# Tuning a minibinder against an Entamoeba kinase

The target is the putative proto-oncogene tyrosine protein kinase FER from Entamoeba.

Target sequence: MINKKKKLDKYLRIKFVLDCAKGIQYLHTNGIMHRDIKTDNVLVFSVDKGIPVNAKLTDFGSSRNVNMMRSNMTFTKGIGTPMYMAPEVLDQSKYSEKADVFSFAIVMYETFIWGAPYPKDIFPFPWNIAEFISQGNRRSQTKDMPDWYFKIVSMGWDQQPLNRPKIDKVVEMIEQNYSEKLQ

Starting binder sequence: MKIDEFERKAKEFLRENGAPDIKIEIIRLPGSYDVYIGPDIELYAPDDEEMIEGMYRLMKRLIRIFAALRQ

Here is the predicted structure of the unmutated complex.
């Protein structure tokens, strides 16, 4: 994130999301689940619309070694740590590629709104978030969020993993809408 | 629940989930508690019975998640 103001171009936000989705696609194609998809693990290195890649998934390598099993501080300060966890992870500890798709849907929502997906005035504690998701509840589309974008988000954070698209389909849907706007 | 009950129930839950040797450390702060469960779980709650109950509900989810990941 280069500028903290909410004036960042929406097409750049969508581009960051697309770049992240392609990173997840690479992992899934190679049989690897990420298991810690969150905005903290998306590195933005350029806002230049003329280059082919502006962001990438960063926790694939060495930062996983530093803290994956020892993310104690995440849960203490991680009022948002359950916010990327799929309901089947929260309730049944079952992890699959579809749980990564759920976490990515939260990343999509958060990146677009450029703000907290679970504001503290509504979700003061992380168990409030975990229980909200587990019960099947979801945040609403914002007024400036395109219908096509929220449709992808909604498919990705479906309660049932089997209803969620594979990451390949997510990339395809984002690319179709993003590429049409560039033409 | 009060914090002493939380600790007793958390120890029992760890034992029931195959992790009787995982340490629980509770640090009392002004008006709250920080709770450490093994290397992976760190929680906090205000010193309020409903808040400690909420912390307990989340703790159970986290213990199960991390137990499953270690298998």
């Amino acid at each position: 994130m280069i500028n903290k103001k909410k004036k960042l171009d929406k097409y750049l936000r969508i581009k960051f999301v697309l770049d992240c989705a392609k990173g997840i696609q690479y992992l899934h194609t190679n049989g690897i689940m990420h298991r810690d998809i969150k905005t903290d693990n998306v590195l933005v290195f350029s806002v230049d619309k003329g280059i082919p890649v502006n962001a990438k998934l960063t926790d694939f390598g060495s930062s996983r070694n530093v803290n994956m099993m020892r993310s104690n501080m995440t849960f203490t300060k991680g009022i948002g740590t359950p916010m990327y966890m799929a309901p089947e992870v929260l309730d049944q500890s079952k992890y699959s590629e579809k749980a990564d798709v759920f976490s990515f849907a939260i990343v999509m929502y958060e990146t677009f709104i450029w703000g907290a997906p679970y504001p503290k005035d509504i979700f003061p504690f992380p168990w409030n978030i975990a229980e909200f998701i587990s019960q099947g509840n979801r945040r609403s589309q914002t007024k400036d969020m395109p219908d096509w974008y929220f449709k992808i988000v909604s498919m990705g954070w479906d309660q049932q993993p089997l209803n969620r698209p594979k990451i390949d389909k997510v990339v395809e849907m984002i690319e179709q809408n993003y590429s049409e706007k560039l033409q | 629940m009060k914090i002493d009950e939380f600790e007793r129930k958390a120890k029992e839950f760890l034992r029931e989930n195959g992790a009787p040797d995982i340490k629980i450390e509770i640090i009392r702060l002004p008006g709250s508690y920080d709770v450490y469960i093994g290397p992976d779980i760190e929680l906090y709650a205000p010193d309020d019975e409903e808040m400690i109950e909420g912390m307990y509900r989340l703790m159970k989810r986290l213990i199960r998640i991390f137990a499953a990941l270690r298998q």

All structures and binding effects here are computed rather than measured, so they may be mistaken.

## 1. Valine in place of Leu58

Q: The starting design is our first template, the best design so far. It has no reliably modelled pose, so the contacts of its helix 2 residue Leu58 are unknown. Does valine there affect binding?

A: It seems to: predicted binding weakens. The pose remains uncertain, so no contacts explain why.

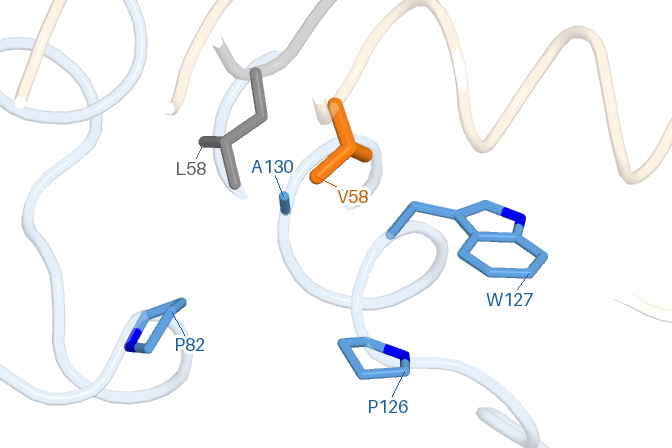
Valine (orange) in place of Leu58 (gray), with target Pro82, Pro126, Trp127 and Ala130 (blue). Each close-up shows one of several predicted models, with close polar atoms joined by dashes; the text follows the consensus of the predictions, so the two can differ.

## 2. Phenylalanine in place of Glu42

Q: The binder's Glu42, on strand 3, also has no dependable contacts. What's the call on phenylalanine: keep, cut or indifferent?

A: Indifferent; predicted binding is about flat. The binder still cannot be placed with confidence, and the template stays.

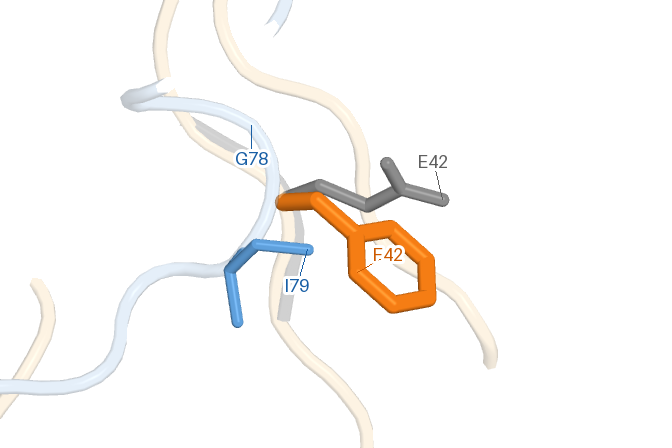
Phenylalanine in place of Glu42, with target Gly78 and Ile79.

## 3. Asparagine in place of Met51

Q: Which way does binding move with asparagine in place of the binder's Met51, a helix 2 residue whose partners are unknown?

A: Upward, in the prediction, and this candidate becomes the template. A credible pose appears, with Asn51 against target Phe125 and Trp127. A shorter, polar side chain may fit better beside these rings.

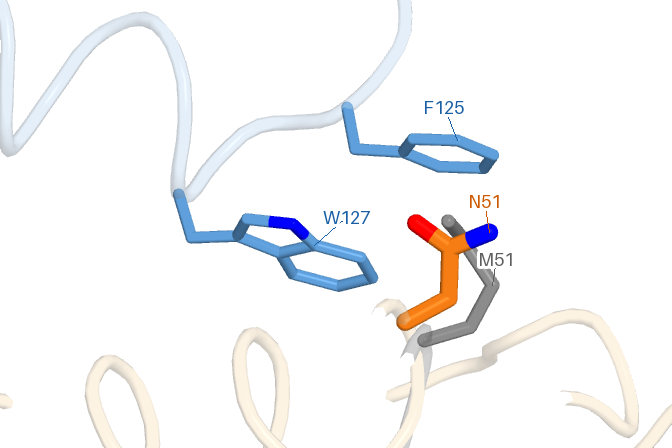
Asparagine in place of Met51, with target Phe125 and Trp127.

## 4. Isoleucine in place of Gly54

Q: Gly54, on the binder's helix 2, only grazes target Trp127. Does isoleucine there make a difference?

A: Apparently so: predicted binding falls sharply. The pose becomes unreliable, perhaps because a branched side chain needs room that is unavailable here.

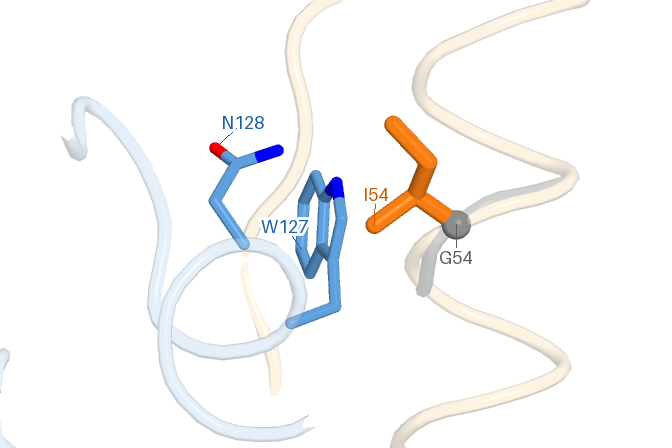
Isoleucine in place of Gly54, with target Trp127 and Asn128.

## 5. Serine in place of Gly54

Q: Keep, cut or indifferent for serine in place of that same glycine beside target Trp127?

A: Cut; computed binding worsens, though less than with isoleucine. The pose is again uncertain, suggesting that even a small side chain crowds this spot.

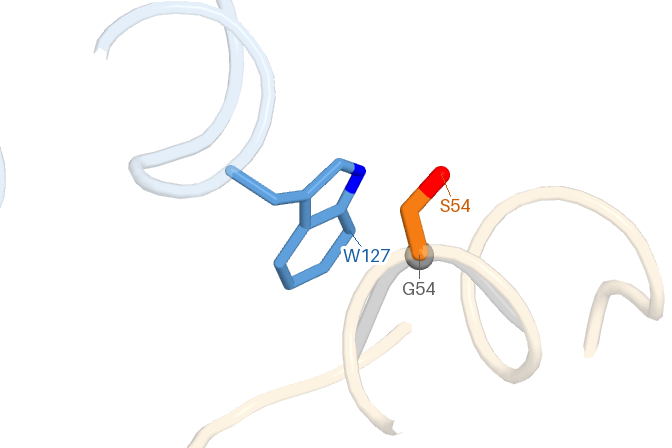
Serine in place of Gly54, with target Trp127.

## 6. Lysine in place of Leu62

Q: The binder's Leu62, on helix 2, brushes target Met85. Where does binding go with lysine?

A: Steeply downward, as modelled. No trustworthy pose remains, possibly because a charge is costly to bury near the nonpolar methionine.

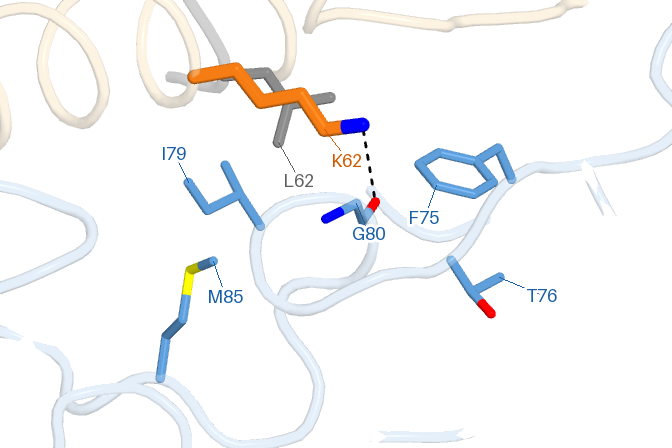
Lysine in place of Leu62, with target Phe75, Ile79 and Met85.

## 7. Threonine in place of Ala45

Q: Ala45, on the binder's strand 3, just reaches target Trp127. Does threonine there change binding?

A: It seems to: predicted binding improves greatly, making this the template. The pose shifts, and Thr45 rests against target Trp127. Binder Asn51 gains a hydrogen bond to that tryptophan, binder Leu43 meets target Thr74, and binder Asp40 forms a backbone-to-backbone hydrogen bond with target Lys77. Threonine's extra bulk may fill a gap and reseat the binder.

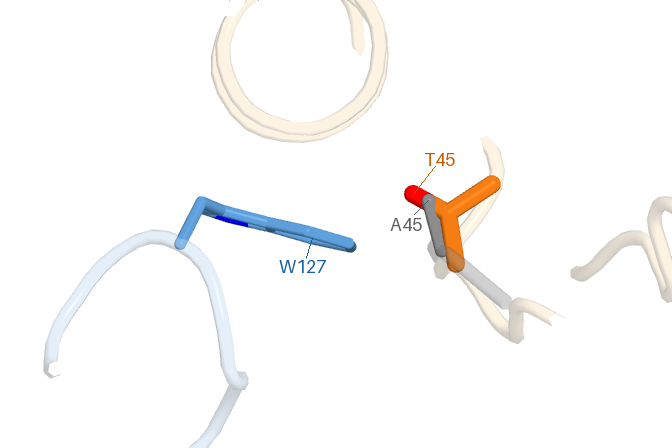
Threonine in place of Ala45, with target Trp127.

## 8. Lysine in place of Arg57

Q: The binder's Arg57, on helix 2, forms a salt bridge with target Glu131. What's the verdict on lysine?

A: Cut; predicted binding worsens. Lys57 hardly reaches the glutamate, and binder Asp40 loses its backbone bond to target Lys77. The charge is unchanged, so arginine's length and forked tip probably matter.

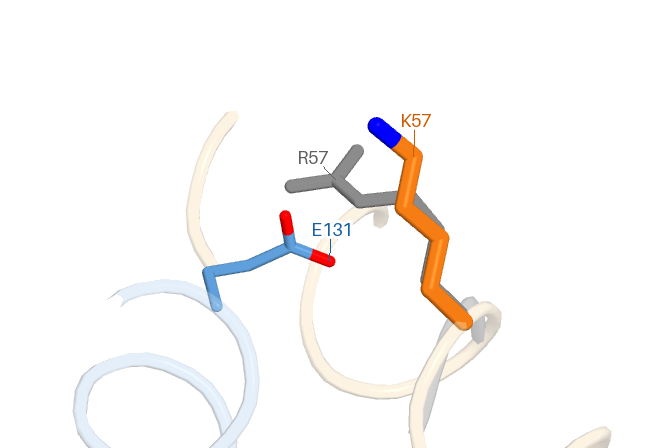
Lysine in place of Arg57, with target Glu131.

## 9. Leucine in place of Pro46

Q: Pro46, on the binder's strand 3, lies against target Phe125. Which direction does binding take with leucine?

A: Neither; the prediction stays about level, and proline remains. Leucine covers the same ring, so either nonpolar side chain seems adequate. Binder Asn51 loses its hydrogen bond to target Trp127 at little apparent cost.

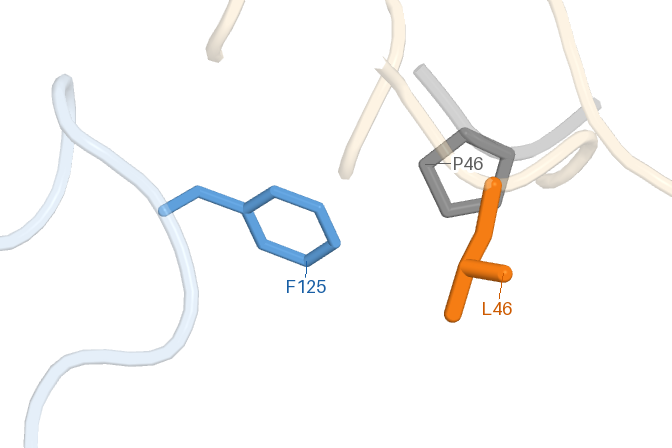
Leucine in place of Pro46, with target Phe125.

## 10. Phenylalanine in place of Met55

Q: The binder's Met55, on helix 2, presses against target Trp127. Does phenylalanine there affect binding?

A: It appears to: computed binding weakens. Phe55 still meets the tryptophan, but binder Thr45 no longer does. The rigid ring may disturb a fit that flexible methionine allows.

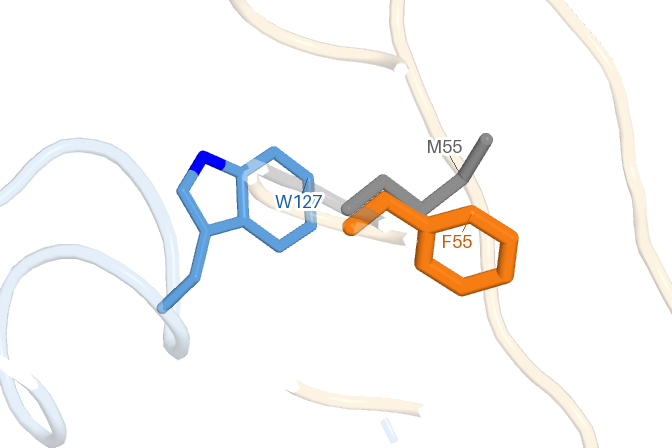
Phenylalanine in place of Met55, with target Trp127.

## 11. Leucine in place of Asn51

Q: From helix 2, binder Asn51 contacts target Phe125 and Trp127, hydrogen bonding to the latter. Is leucine a keep, a cut or neither?

A: A cut; predicted binding is far worse. Leu51 touches both rings but cannot make the hydrogen bond, and binder Thr45 loses contact with the tryptophan. Since leucine resembles asparagine in shape, polarity probably matters here.

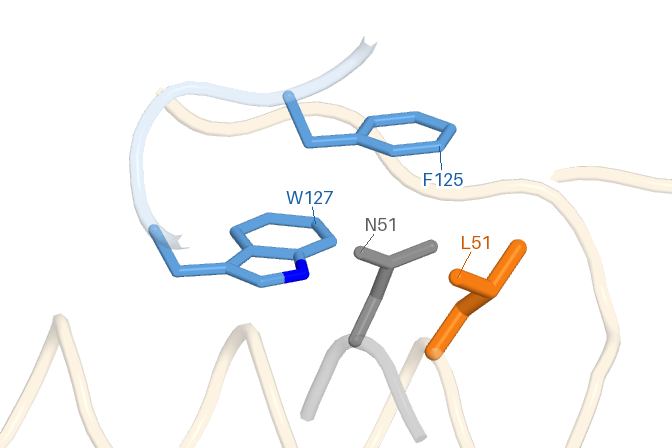
Leucine in place of Asn51, with target Phe125 and Trp127.

## 12. Glutamate in place of Asn51

Q: Which way does binding move when glutamate replaces that same asparagine beside the target's two rings?

A: Downward, by prediction. Glu51 keeps the contact with target Phe125 and the hydrogen bond to target Trp127, but no longer nestles against the tryptophan. Binder Asp40's backbone bond to target Lys77 also goes. Hydrogen bonding alone seems insufficient; the added length or charge may interfere.

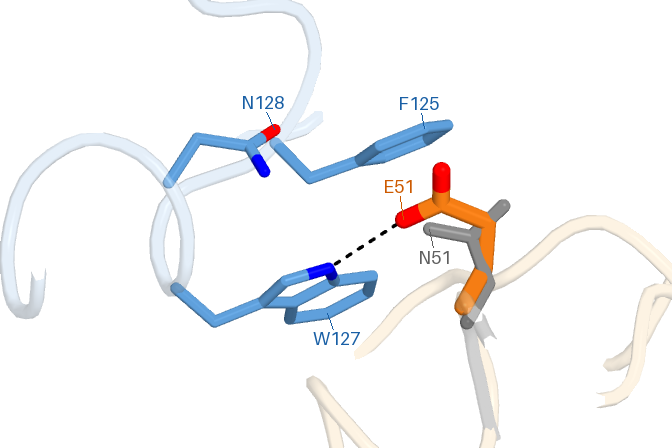
Glutamate in place of Asn51, with target Phe125, Trp127 and Asn128.

## 13. Tyrosine in place of Met55

Q: Does binding respond to tyrosine in place of binder Met55, the helix 2 neighbor of target Trp127?

A: Seemingly: modelled binding weakens. Tyr55 spreads across target Phe125, Pro126 and Trp127, but binder Tyr44 loses its packing against the phenylalanine, as do binder Thr45 and Asn51 against the tryptophan. The large ring probably displaces its neighbors.

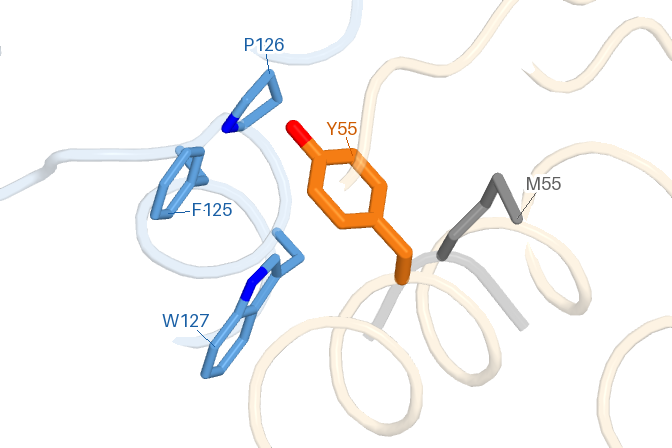
Tyrosine in place of Met55, with target Phe125, Pro126 and Trp127.

## 14. Valine in place of Leu58

Q: In the current template, Leu58 on helix 2 leans on target Pro126 and Trp127. What's the call on valine in this setting?

A: Cut; predicted binding drops heavily, and the pose becomes uncertain. Valine is shorter and less suited to helices, which may explain why it fares poorly in both backgrounds.

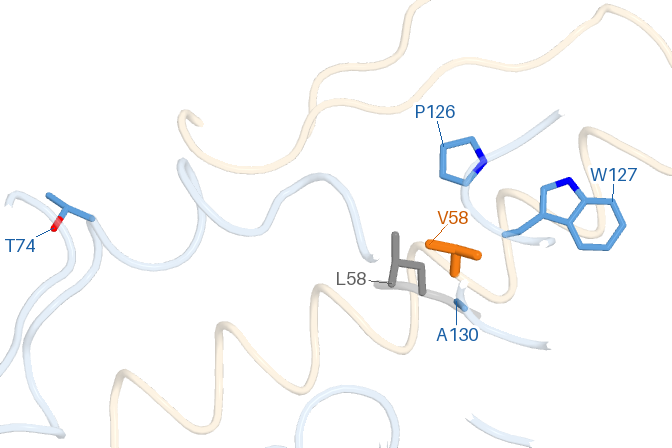
Valine in place of Leu58, with target Thr74, Pro126, Trp127 and Ala130.

## 15. Arginine in place of Leu69

Q: The binder's Leu69, on helix 2, contacts target Arg35, Ile79 and Tyr95. Where does arginine take binding?

A: Upward, as computed, and this candidate becomes the template. Arg69 leaves the tyrosine, keeps the other contacts and hydrogen bonds to the backbone of target Gly78. That bond may outweigh repulsion from the target's nearby, similarly charged Arg35.

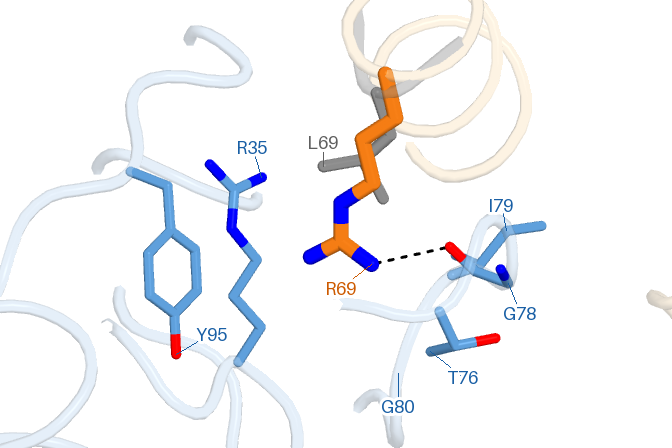
Arginine in place of Leu69, with target Arg35, Gly78, Ile79 and Tyr95.

## 16. Leucine in place of Met55

Q: Binder Met55, on helix 2, still sits against target Trp127. Does leucine there alter binding?

A: It seems to: predicted binding weakens greatly. Leu55 keeps that contact and binder Leu58 gains one with target Pro82, but binder Thr45 comes away from the tryptophan. Every substitution tried at position 55 shares this loss, suggesting that methionine's unbranched chain lets both residues reach the ring.

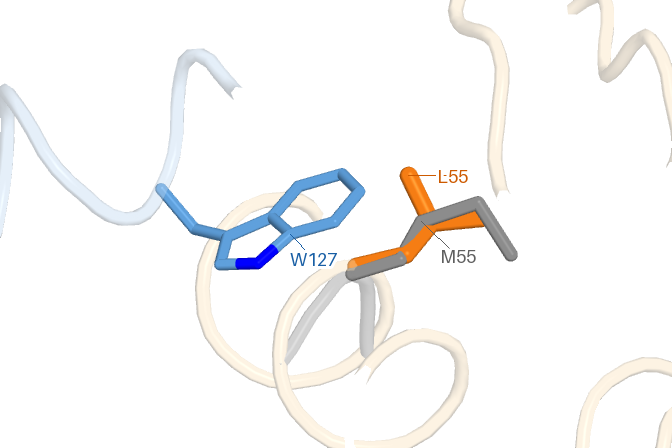
Leucine in place of Met55, with target Trp127.

## What this target wants from a binder

The best design overall is candidate 15, which carries Thr45, Asn51 and Arg69. It has a confidently modelled interface and is predicted to bind far better than the start.

Final binder sequence: MKIDEFERKAKEFLRENGAPDIKIEIIRLPGSYDVYIGPDIELYTPDDEENIEGMYRLMKRLIRIFAARRQ

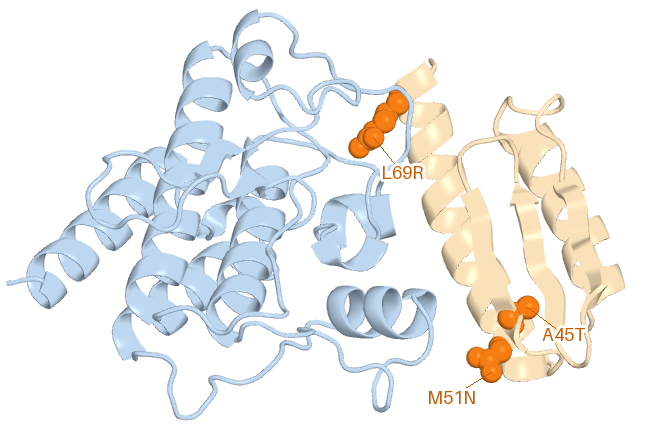
The final complex, with the target pale blue, the binder pale orange and the substituted side chains as orange spheres.

The predictions favor a close fit around target Phe125 and Trp127. On the binder's strand 3, that means Tyr44, threonine rather than alanine at 45, and proline or leucine at 46. On helix 2, it means small, neutral, polar Asn51, glycine at 54, flexible Met55 and the reach of Leu58.

Around this core, binder Arg57 and Arg61 form modelled salt bridges with target Glu131 and Asp91, respectively. The binder's nonpolar Ile41, Ile65 and Phe66 cover target Ile79, while its Arg69 donates a hydrogen bond to the adjoining backbone. Binder positions 41, 44, 61, 65 and 66 are never varied, so their roles rest on modelled contacts alone.

In the binder, the predictions disfavor added bulk at 54, rings or branching at 55, nonpolar or acidic residues at 51, shorter side chains at 57 and 58, and lysine at 62.